# Design review: a helical minibinder for a bacterial VOC family protein

The surface covered by this binder, on a bacterial VOC family protein, consisted mostly of beta strands. They displayed aromatic, aliphatic and small polar side chains, and the neighbouring loops carried several acidic residues. The 64-residue binder had three helices and made most of its contacts through the first.

Target sequence: MTEQATAEATSTAGAPFEYAGNIVISVNVSNLEQSLAWYREALGCEEIYKLADYGWAEVATGTPGVSIGLGQTEDPKFEGGTTPTFGVKDIVAARAHLESKGARFDGDTYEIEGMVKLTTFYDPDGNPWMLAQSLEGANPSEN

Starting binder sequence: SDEEERRRRHRRRQIIIHVNAFMALFGGKLSEEEIIRTVKKLISDFLKEGGFEEDFDDMLALVR

Modelled complex:
């Protein structure tokens, strides 16, 4: 018996801060080309771009707004090897909200000059998450 | 000491996850030269704050 109960989209819990609409899941890997092939064949993740000399690539998932960043490193198992990063519109507001809910932050928010603000926080079990605010005007000269 | 090694490992972890987050937002928008320069500054900043400046070359090799 199949009942097509209306799959009501229930987003009744409004967001407590403004998301930018993306999340990137960074994954440490030991061999970038091997991993690119694996994610393409196993999960259908298409390469968005690759910086082979640096050892980084980003692949698109089948879910809009969700991508995977593959970072080549000698120690891919460092602390589980995966850290998700939410893009947010206002990292100060997002951090203030999370602190009000008891989240522990790892130091001050770090700014890469005019490009991005980044911070790490932890859930109650010590799982790490990052917030990233892209700063508009990060490219001050285009002439 | 064991405590110093825990702090060193934690600092290394923070460097890696910050580099990865930066790459996730900017890796497709910048030249490799700009990326490397930015990553070096990030590594330097984090190591200086933690007191592990001698680790710079090791950290650069680890994230490249």

All structures and binding outcomes described here were predicted by a model, and none was measured. Each candidate was made from, and compared with, the best design so far, called the incumbent. Edits always refer to the binder.

## 1. p.Arg13Gly/p.Gln14His

In helix 1, Arg13 formed a salt bridge with target Glu79 and lay against Pro128, while binder Gln14 hydrogen-bonded to target Asp106, Thr120 and Tyr122. The candidate ranked about level with the start and was not kept. Gly13 only grazed the target, and His14 retained just the Thr120 hydrogen bond. The contacts did not explain why these losses were tolerated.

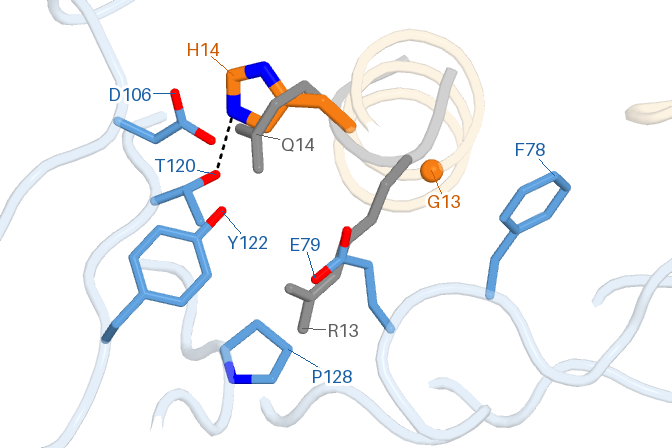
Edits p.Arg13Gly/p.Gln14His near target Glu79, Asp106, Thr120 and Tyr122, with old side chains gray, new ones orange and target residues blue. The close-ups each come from a single predicted structure, whose polar contacts are dashed; the text follows the consensus of the predictions, so the two can differ.

## 2. p.Arg13Leu

Leucine replaced the arginine paired with target Glu79. This ranked worse, and the start remained the incumbent. No reliable binding pose emerged. The missing charge seemed an incomplete explanation, since the glycine candidate had lacked it too.

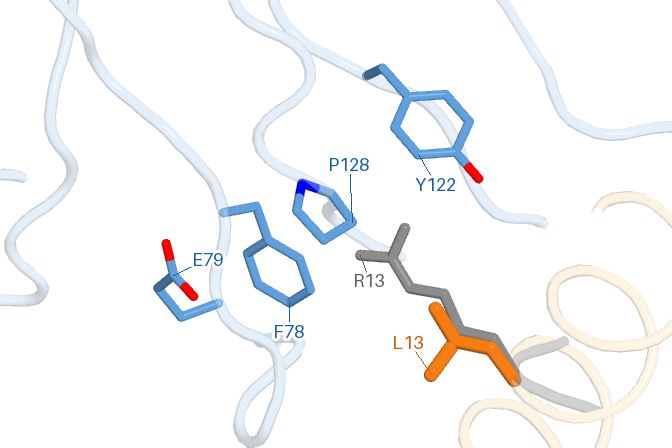
Edit p.Arg13Leu beside target Phe78, Glu79, Tyr122 and Pro128.

## 3. p.Arg9Val/p.Phe26Leu/p.Leu62Lys

In helix 1, Arg9 rested on target Phe78, and Phe26 on target Met115 and Val116. In helix 3, the Leu62 backbone hydrogen-bonded to target Thr73. The combination ranked worse and was dropped. Its placement was uncertain, and no single edit could be blamed.

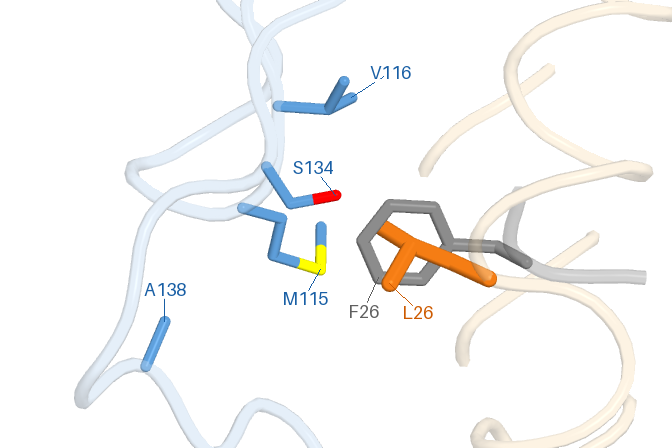
Edit p.Phe26Leu near target Met115, Val116 and Ser134.

## 4. p.Arg13His

Histidine took the place of Arg13, which contacted target Glu79 and Pro128. Ranking better, this candidate became the incumbent. His13 lay against target Phe78 and Glu79 without a salt bridge, and binder Gln14 lost its bond to target Asp106. A compact, polar ring may have suited this aromatic and acidic loop better than arginine or leucine did.

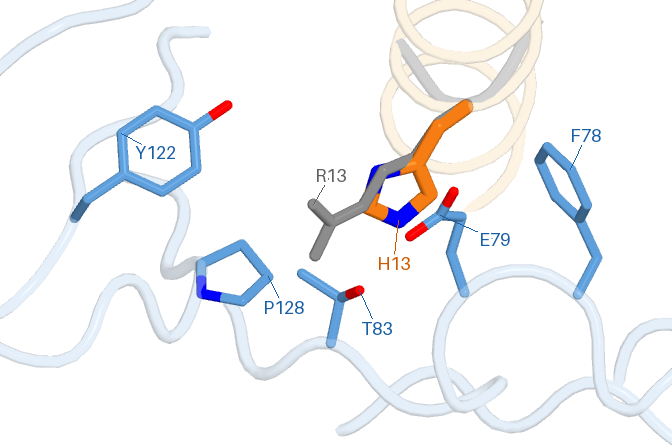
Edit p.Arg13His with target Phe78, Glu79 and Pro128.

## 5. p.His10Ile/p.Phe26Trp

Toward opposite ends of helix 1, His10 hydrogen-bonded to target Asp106 and Phe26 covered target Met115 and Val116. The pair ranked far worse and was discarded. The binder could not be placed with confidence. Either the loss of a polar partner or crowding by the larger indole could have contributed.

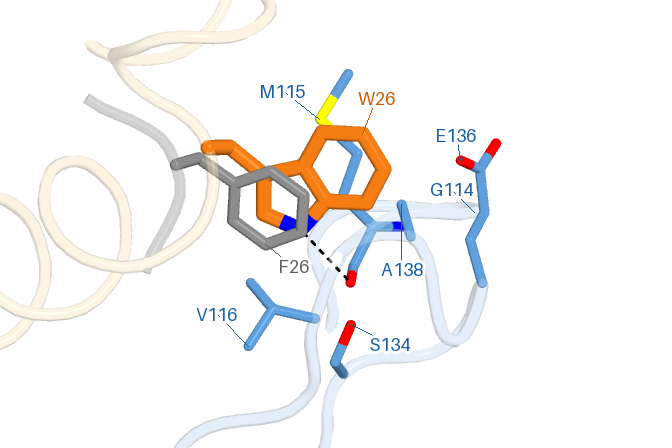
Edit p.Phe26Trp near target Met115, Val116 and Glu136.

## 6. p.Ile17Arg

Midway along helix 1, Ile17 sat against target Thr83, Thr120 and Met130. Arginine ranked better and was carried forward with His13. It formed salt bridges with target Glu79 and Asp106 and hydrogen bonds to Thr120 and Tyr122. A long cation reaching both acidic loops probably outweighed the contacts that binder Arg9 and Arg12 lost at the same time.

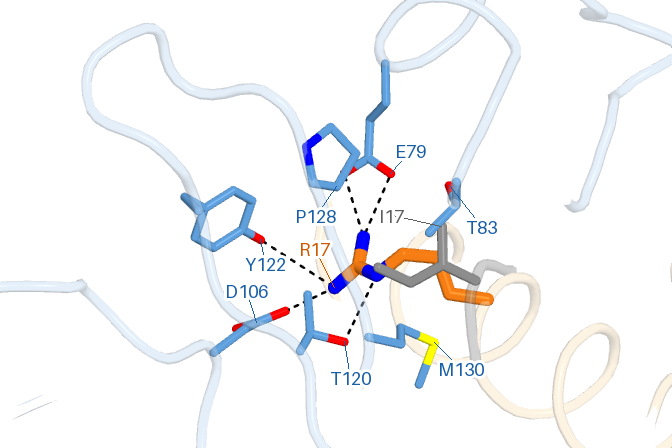
Edit p.Ile17Arg among target Glu79, Asp106, Thr120 and Tyr122.

## 7. p.Phe26Glu

The Phe26 ring touched target Met115, Val116 and Glu136. With glutamate there, the design ranked worse, so the incumbent stood. Glu26 still met target Met115 and Val116 and added a hydrogen bond to Ser134. That bond apparently did not repay the cost of putting a charge against nonpolar groups in this background.

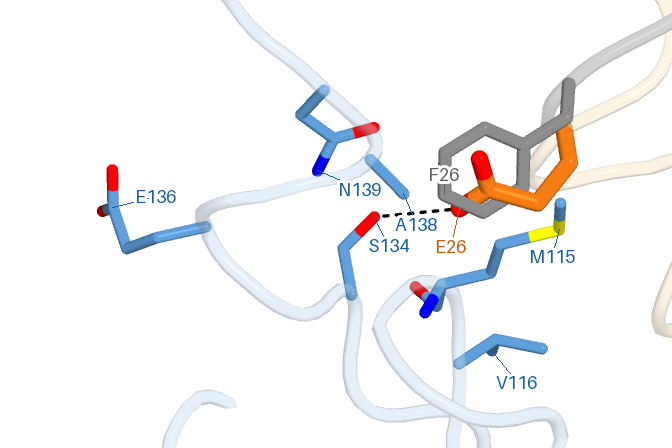
Edit p.Phe26Glu beside target Met115, Val116, Ser134 and Glu136.

## 8. p.His13Arg/p.Phe26Gly

His13 leaned on target Phe78 and Glu79, and Phe26 on the patch around target Met115. This candidate ranked far worse and was set aside. Arg13 hydrogen-bonded to the target Phe78 backbone, but Gly26 made no lasting contact, and binder Arg17 lost its bonds to target Glu79 and Thr120. Those losses, along with glycine's poor helix propensity, were plausible causes.

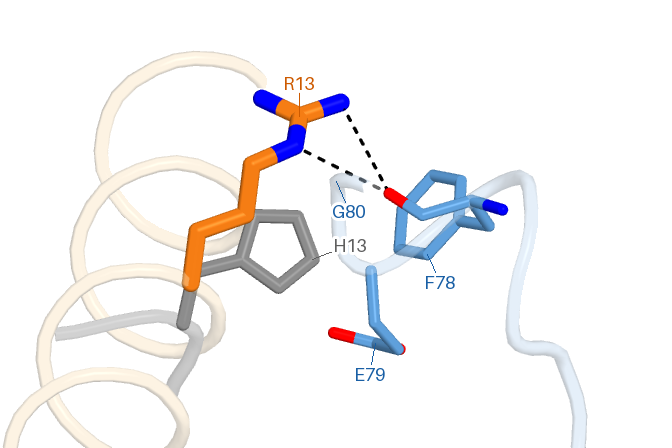
Edit p.His13Arg near target Phe78, Glu79 and Gly80.

## 9. p.Phe26Glu/p.Leu62Glu

Glutamates replaced Phe26, which contacted target Met115, Val116 and Glu136, and Leu62, which by then had no stable partner. The result ranked worse, leaving the incumbent in place. Glu26 stayed on target Met115 and Val116, while Glu62 approached the like charge of target Glu74. The second edit evidently did not rescue the first.

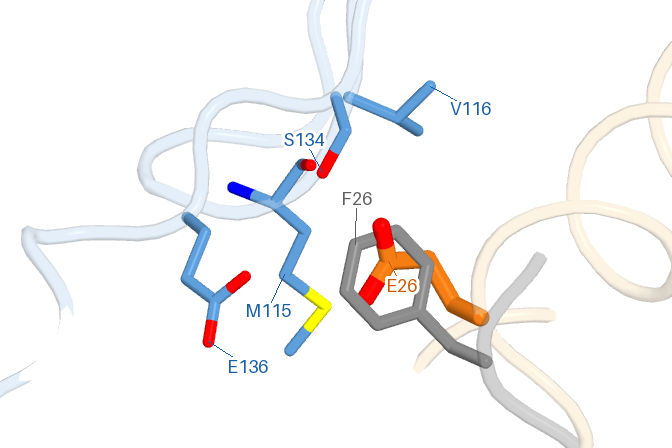
Edit p.Phe26Glu with target Met115, Val116, Ser134 and Glu136.

## 10. p.Met23Ile

Met23 in helix 1 nestled against target Tyr54 and Trp56, with its backbone hydrogen-bonded to target Tyr49. Isoleucine ranked worse and was not adopted. It preserved those contacts and also reached target Leu51, so the contacts offered no explanation. Beta branching may have suited the helix less well than flexible methionine.

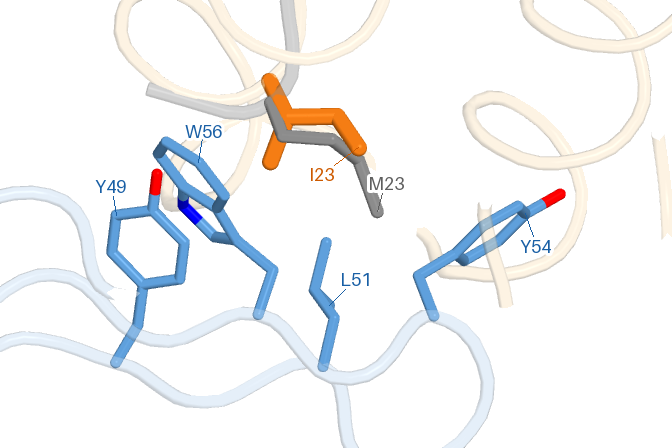
Edit p.Met23Ile among target Tyr49, Leu51, Tyr54 and Trp56.

## 11. p.His13Leu/p.Ile36Val/p.Val63Met

His13 contacted target Phe78 and Glu79. Ile36 in helix 2 rested on target Tyr54, which Val63 in helix 3 only brushed. Together the edits ranked worse, and none was kept. Leu13 held only Glu79, Val36 lost steady contact, and Met63 remained marginal. Binder Arg17 also lost its salt bridges, a possible cause that could not be traced to one edit.

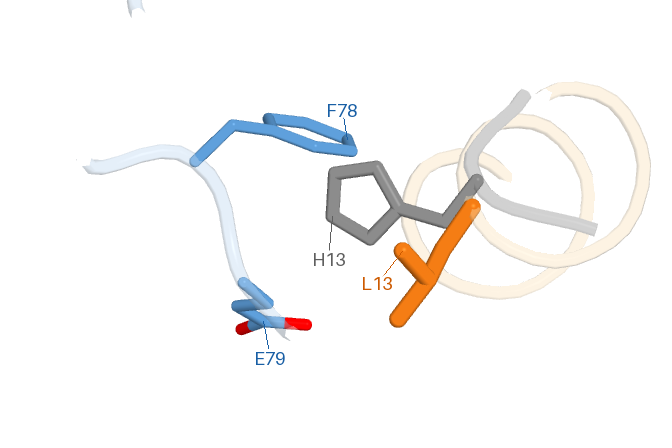
Edit p.His13Leu beside target Phe78 and Glu79.

## 12. p.His13Arg/p.Ile16Arg

A helical turn apart, His13 and Ile16 both lay on target Phe78. The double arginine ranked worse, and the incumbent stayed. Arg13 scarcely reached the loop. Arg16 bonded to target Asn28 and the Gly71 and Gln72 backbone, and it paired with target Glu79 as binder Arg17 lost that salt bridge. Neighbouring arginines may have competed for the same acid.

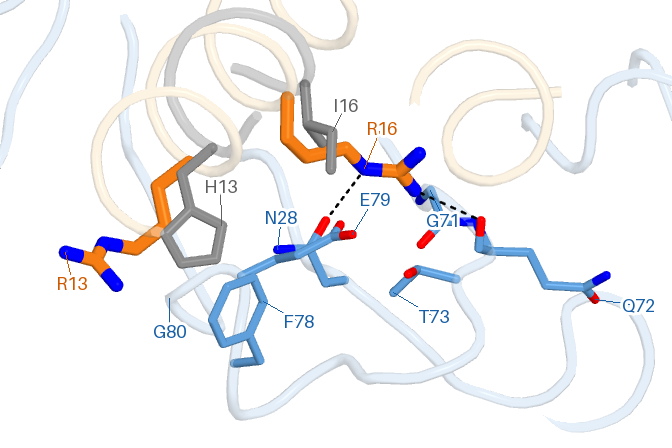
Edits p.His13Arg/p.Ile16Arg near target Asn28, Gly71, Gln72, Phe78 and Glu79.

## 13. p.Phe22Met

Phe22 in helix 1 pressed against target Ile112. Methionine ranked worse, so phenylalanine was retained. Met22 touched the same residue, leaving the cause unclear, although a rigid ring might have offered a broader packing face.

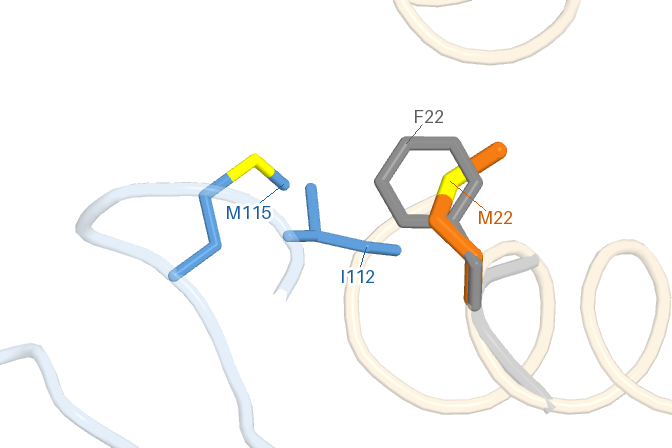
Edit p.Phe22Met beside target Ile112 and Met115.

## 14. p.Leu25Phe/p.Phe26Glu

Late in helix 1, Leu25 touched target Val116, and Phe26 touched target Met115, Val116 and Glu136. The ranking was essentially unchanged, as was the incumbent. Phe25 spread across target Asn22, Val24, Thr85, Gly87 and Ala132, while Glu26 stayed on target Met115 and Val116. Because p.Phe26Glu alone had ranked worse, the added ring appeared to offset its cost.

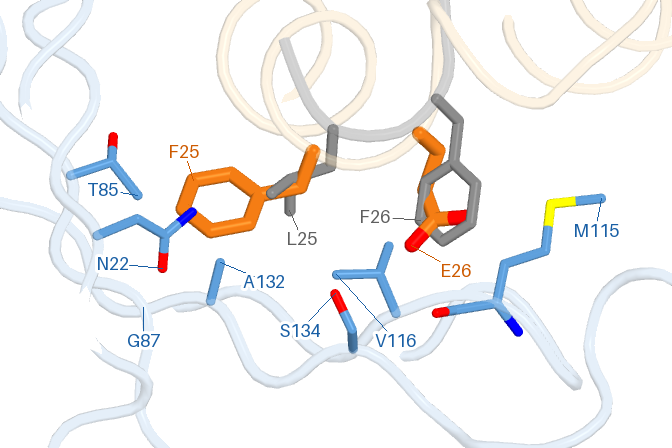
Edits p.Leu25Phe/p.Phe26Glu with target Thr85, Gly87, Met115, Val116 and Ala132.

## 15. p.Leu25Phe/p.Ile36Asp/p.Leu62Glu

Each helix received an edit: Leu25 had contacted target Val116, Ile36 had contacted target Tyr54, and Leu62 had lacked a consistent partner. The candidate ranked better, and all three edits entered the incumbent. Phe25 covered target Thr85, Gly87 and Ala132, Asp36 hydrogen-bonded to target Tyr54, and Glu62 skimmed target Thr73. Those small strand residues probably left room for a ring, consistent with candidate 14, though the gain here belonged to the set.

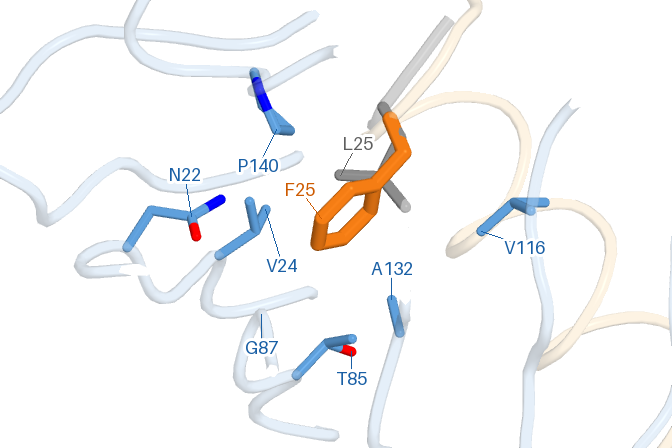
Edit p.Leu25Phe near target Thr85, Gly87, Val116 and Ala132.

## 16. p.Asn20Leu

Asn20 in helix 1 hydrogen-bonded to target Ser26 and lay against target Trp56. The edit ranked worse and was dropped. Leu20 kept the tryptophan contact but could not supply the hydrogen bond, suggesting that this partly polar spot preferred an amide.

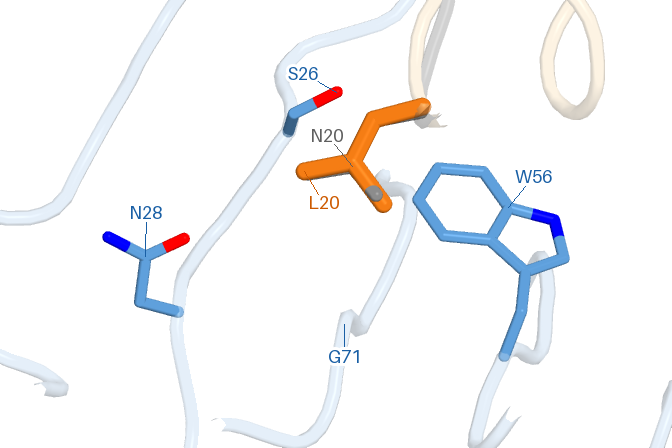
Edit p.Asn20Leu beside target Ser26, Asn28 and Trp56.

## 17. p.His10Asn/p.Leu42Phe/p.Val63Leu

His10 bonded to target Asp106, Leu42 in helix 2 rested on target Tyr110, and Val63 grazed target Tyr54. This set ranked far worse and went no further. Asn10 had no persistent contact, and Leu63 stayed peripheral. Phe42 reached target Tyr110, Ile112 and Leu118, while binder Thr38 lost Ile112. Crowding or the missing Asp106 bond could have been responsible.

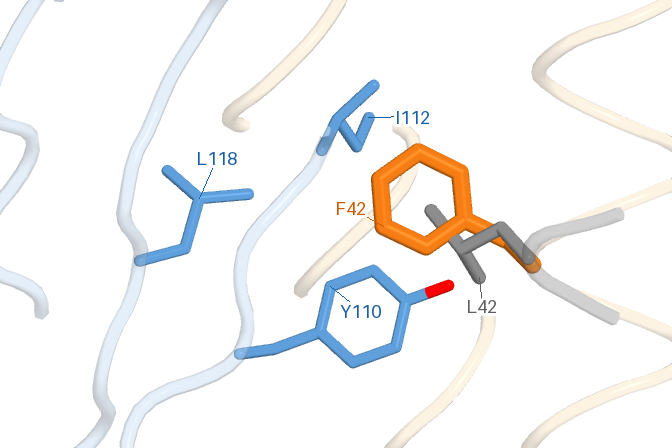
Edit p.Leu42Phe among target Tyr110, Ile112 and Leu118.

## 18. p.His13Phe/p.Asn20Thr

His13 sat on target Phe78, and Asn20 engaged target Ser26 and Trp56. The incumbent held, as the pair ranked far worse. Phe13 contacted target Phe78 and Glu79, and Thr20 kept only target Trp56. Binder Gln14 also lost its bond to the target Asp106 backbone. Poorer hydrogen bonding was a plausible cause, but the edits were not tested separately.

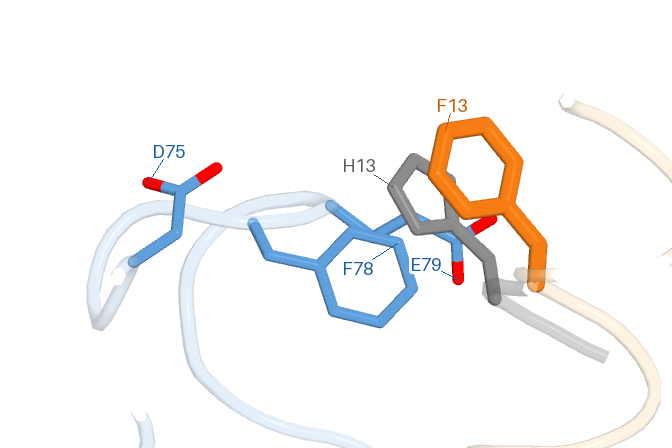
Edit p.His13Phe near target Asp75, Phe78 and Glu79.

## 19. p.Phe26Glu/p.Glu32Arg

Phe26 lay on target Met115 and Val116, while Glu32 in helix 2 sat near the like charge of target Asp53. The candidate ranked better and took over as incumbent. Glu26 kept the ring's partners, and Arg32 lay along target Asp53 and Tyr54, forming a salt bridge with the former. Turning repulsion into attraction was a likely contributor, although p.Glu32Arg was never tried alone and the background had changed since the earlier Glu26 candidates.

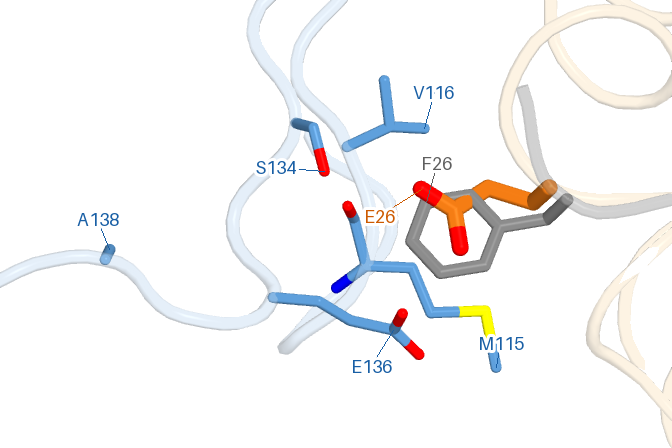
Edit p.Phe26Glu near target Met115, Val116, Ser134 and Glu136.

## The resulting design

Candidate 19 was the best overall and ranked far better than the start, with a confidently predicted interface. It carried p.Arg13His/p.Ile17Arg/p.Leu25Phe/p.Phe26Glu/p.Glu32Arg/p.Ile36Asp/p.Leu62Glu.

Final binder sequence: SDEEERRRRHRRHQIIRHVNAFMAFEGGKLSREEIDRTVKKLISDFLKEGGFEEDFDDMLAEVR

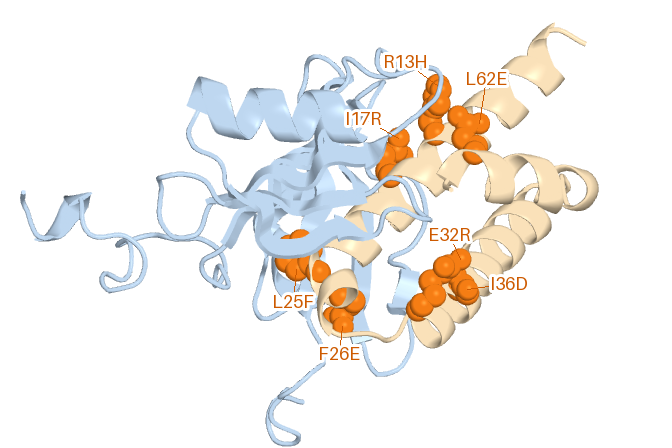
The whole final complex, with the target pale blue, the binder pale orange and side chains that differ from the start as orange spheres.

## What the predictions favored

Helix 1 carried the modelled interface. Near the target's acidic loops, single edits favored histidine at binder position 13, against target Phe78, and arginine at 17, between target Glu79 and Asp106. Binder His10 and Gln14 added hydrogen bonds to that aspartate. Farther along, the predictions preferred an amide at 20, methionine at 23 and aromatic rings at 22 and 25, the last lying over small strand residues. Asn20's bond to target Ser26 was absent from the final model, so that bond alone may not explain the preference.

On helix 2, the favored design placed a cation at 32 beside target Asp53 and a hydrogen-bond acceptor at 36 beside target Tyr54. Both were supported only in combinations, and neither binder Glu26 nor Glu62 showed a benefit of its own.

The predictions argued against leucine at binder positions 13 or 20, isoleucine at 23 and methionine at 22. They also disfavored combinations that disrupted Arg17's salt bridges, replaced His10, or put glycine, leucine or tryptophan at 26. Extra contacts were not enough by themselves: the favored side chains matched the local charge and shape while leaving the main interactions in place.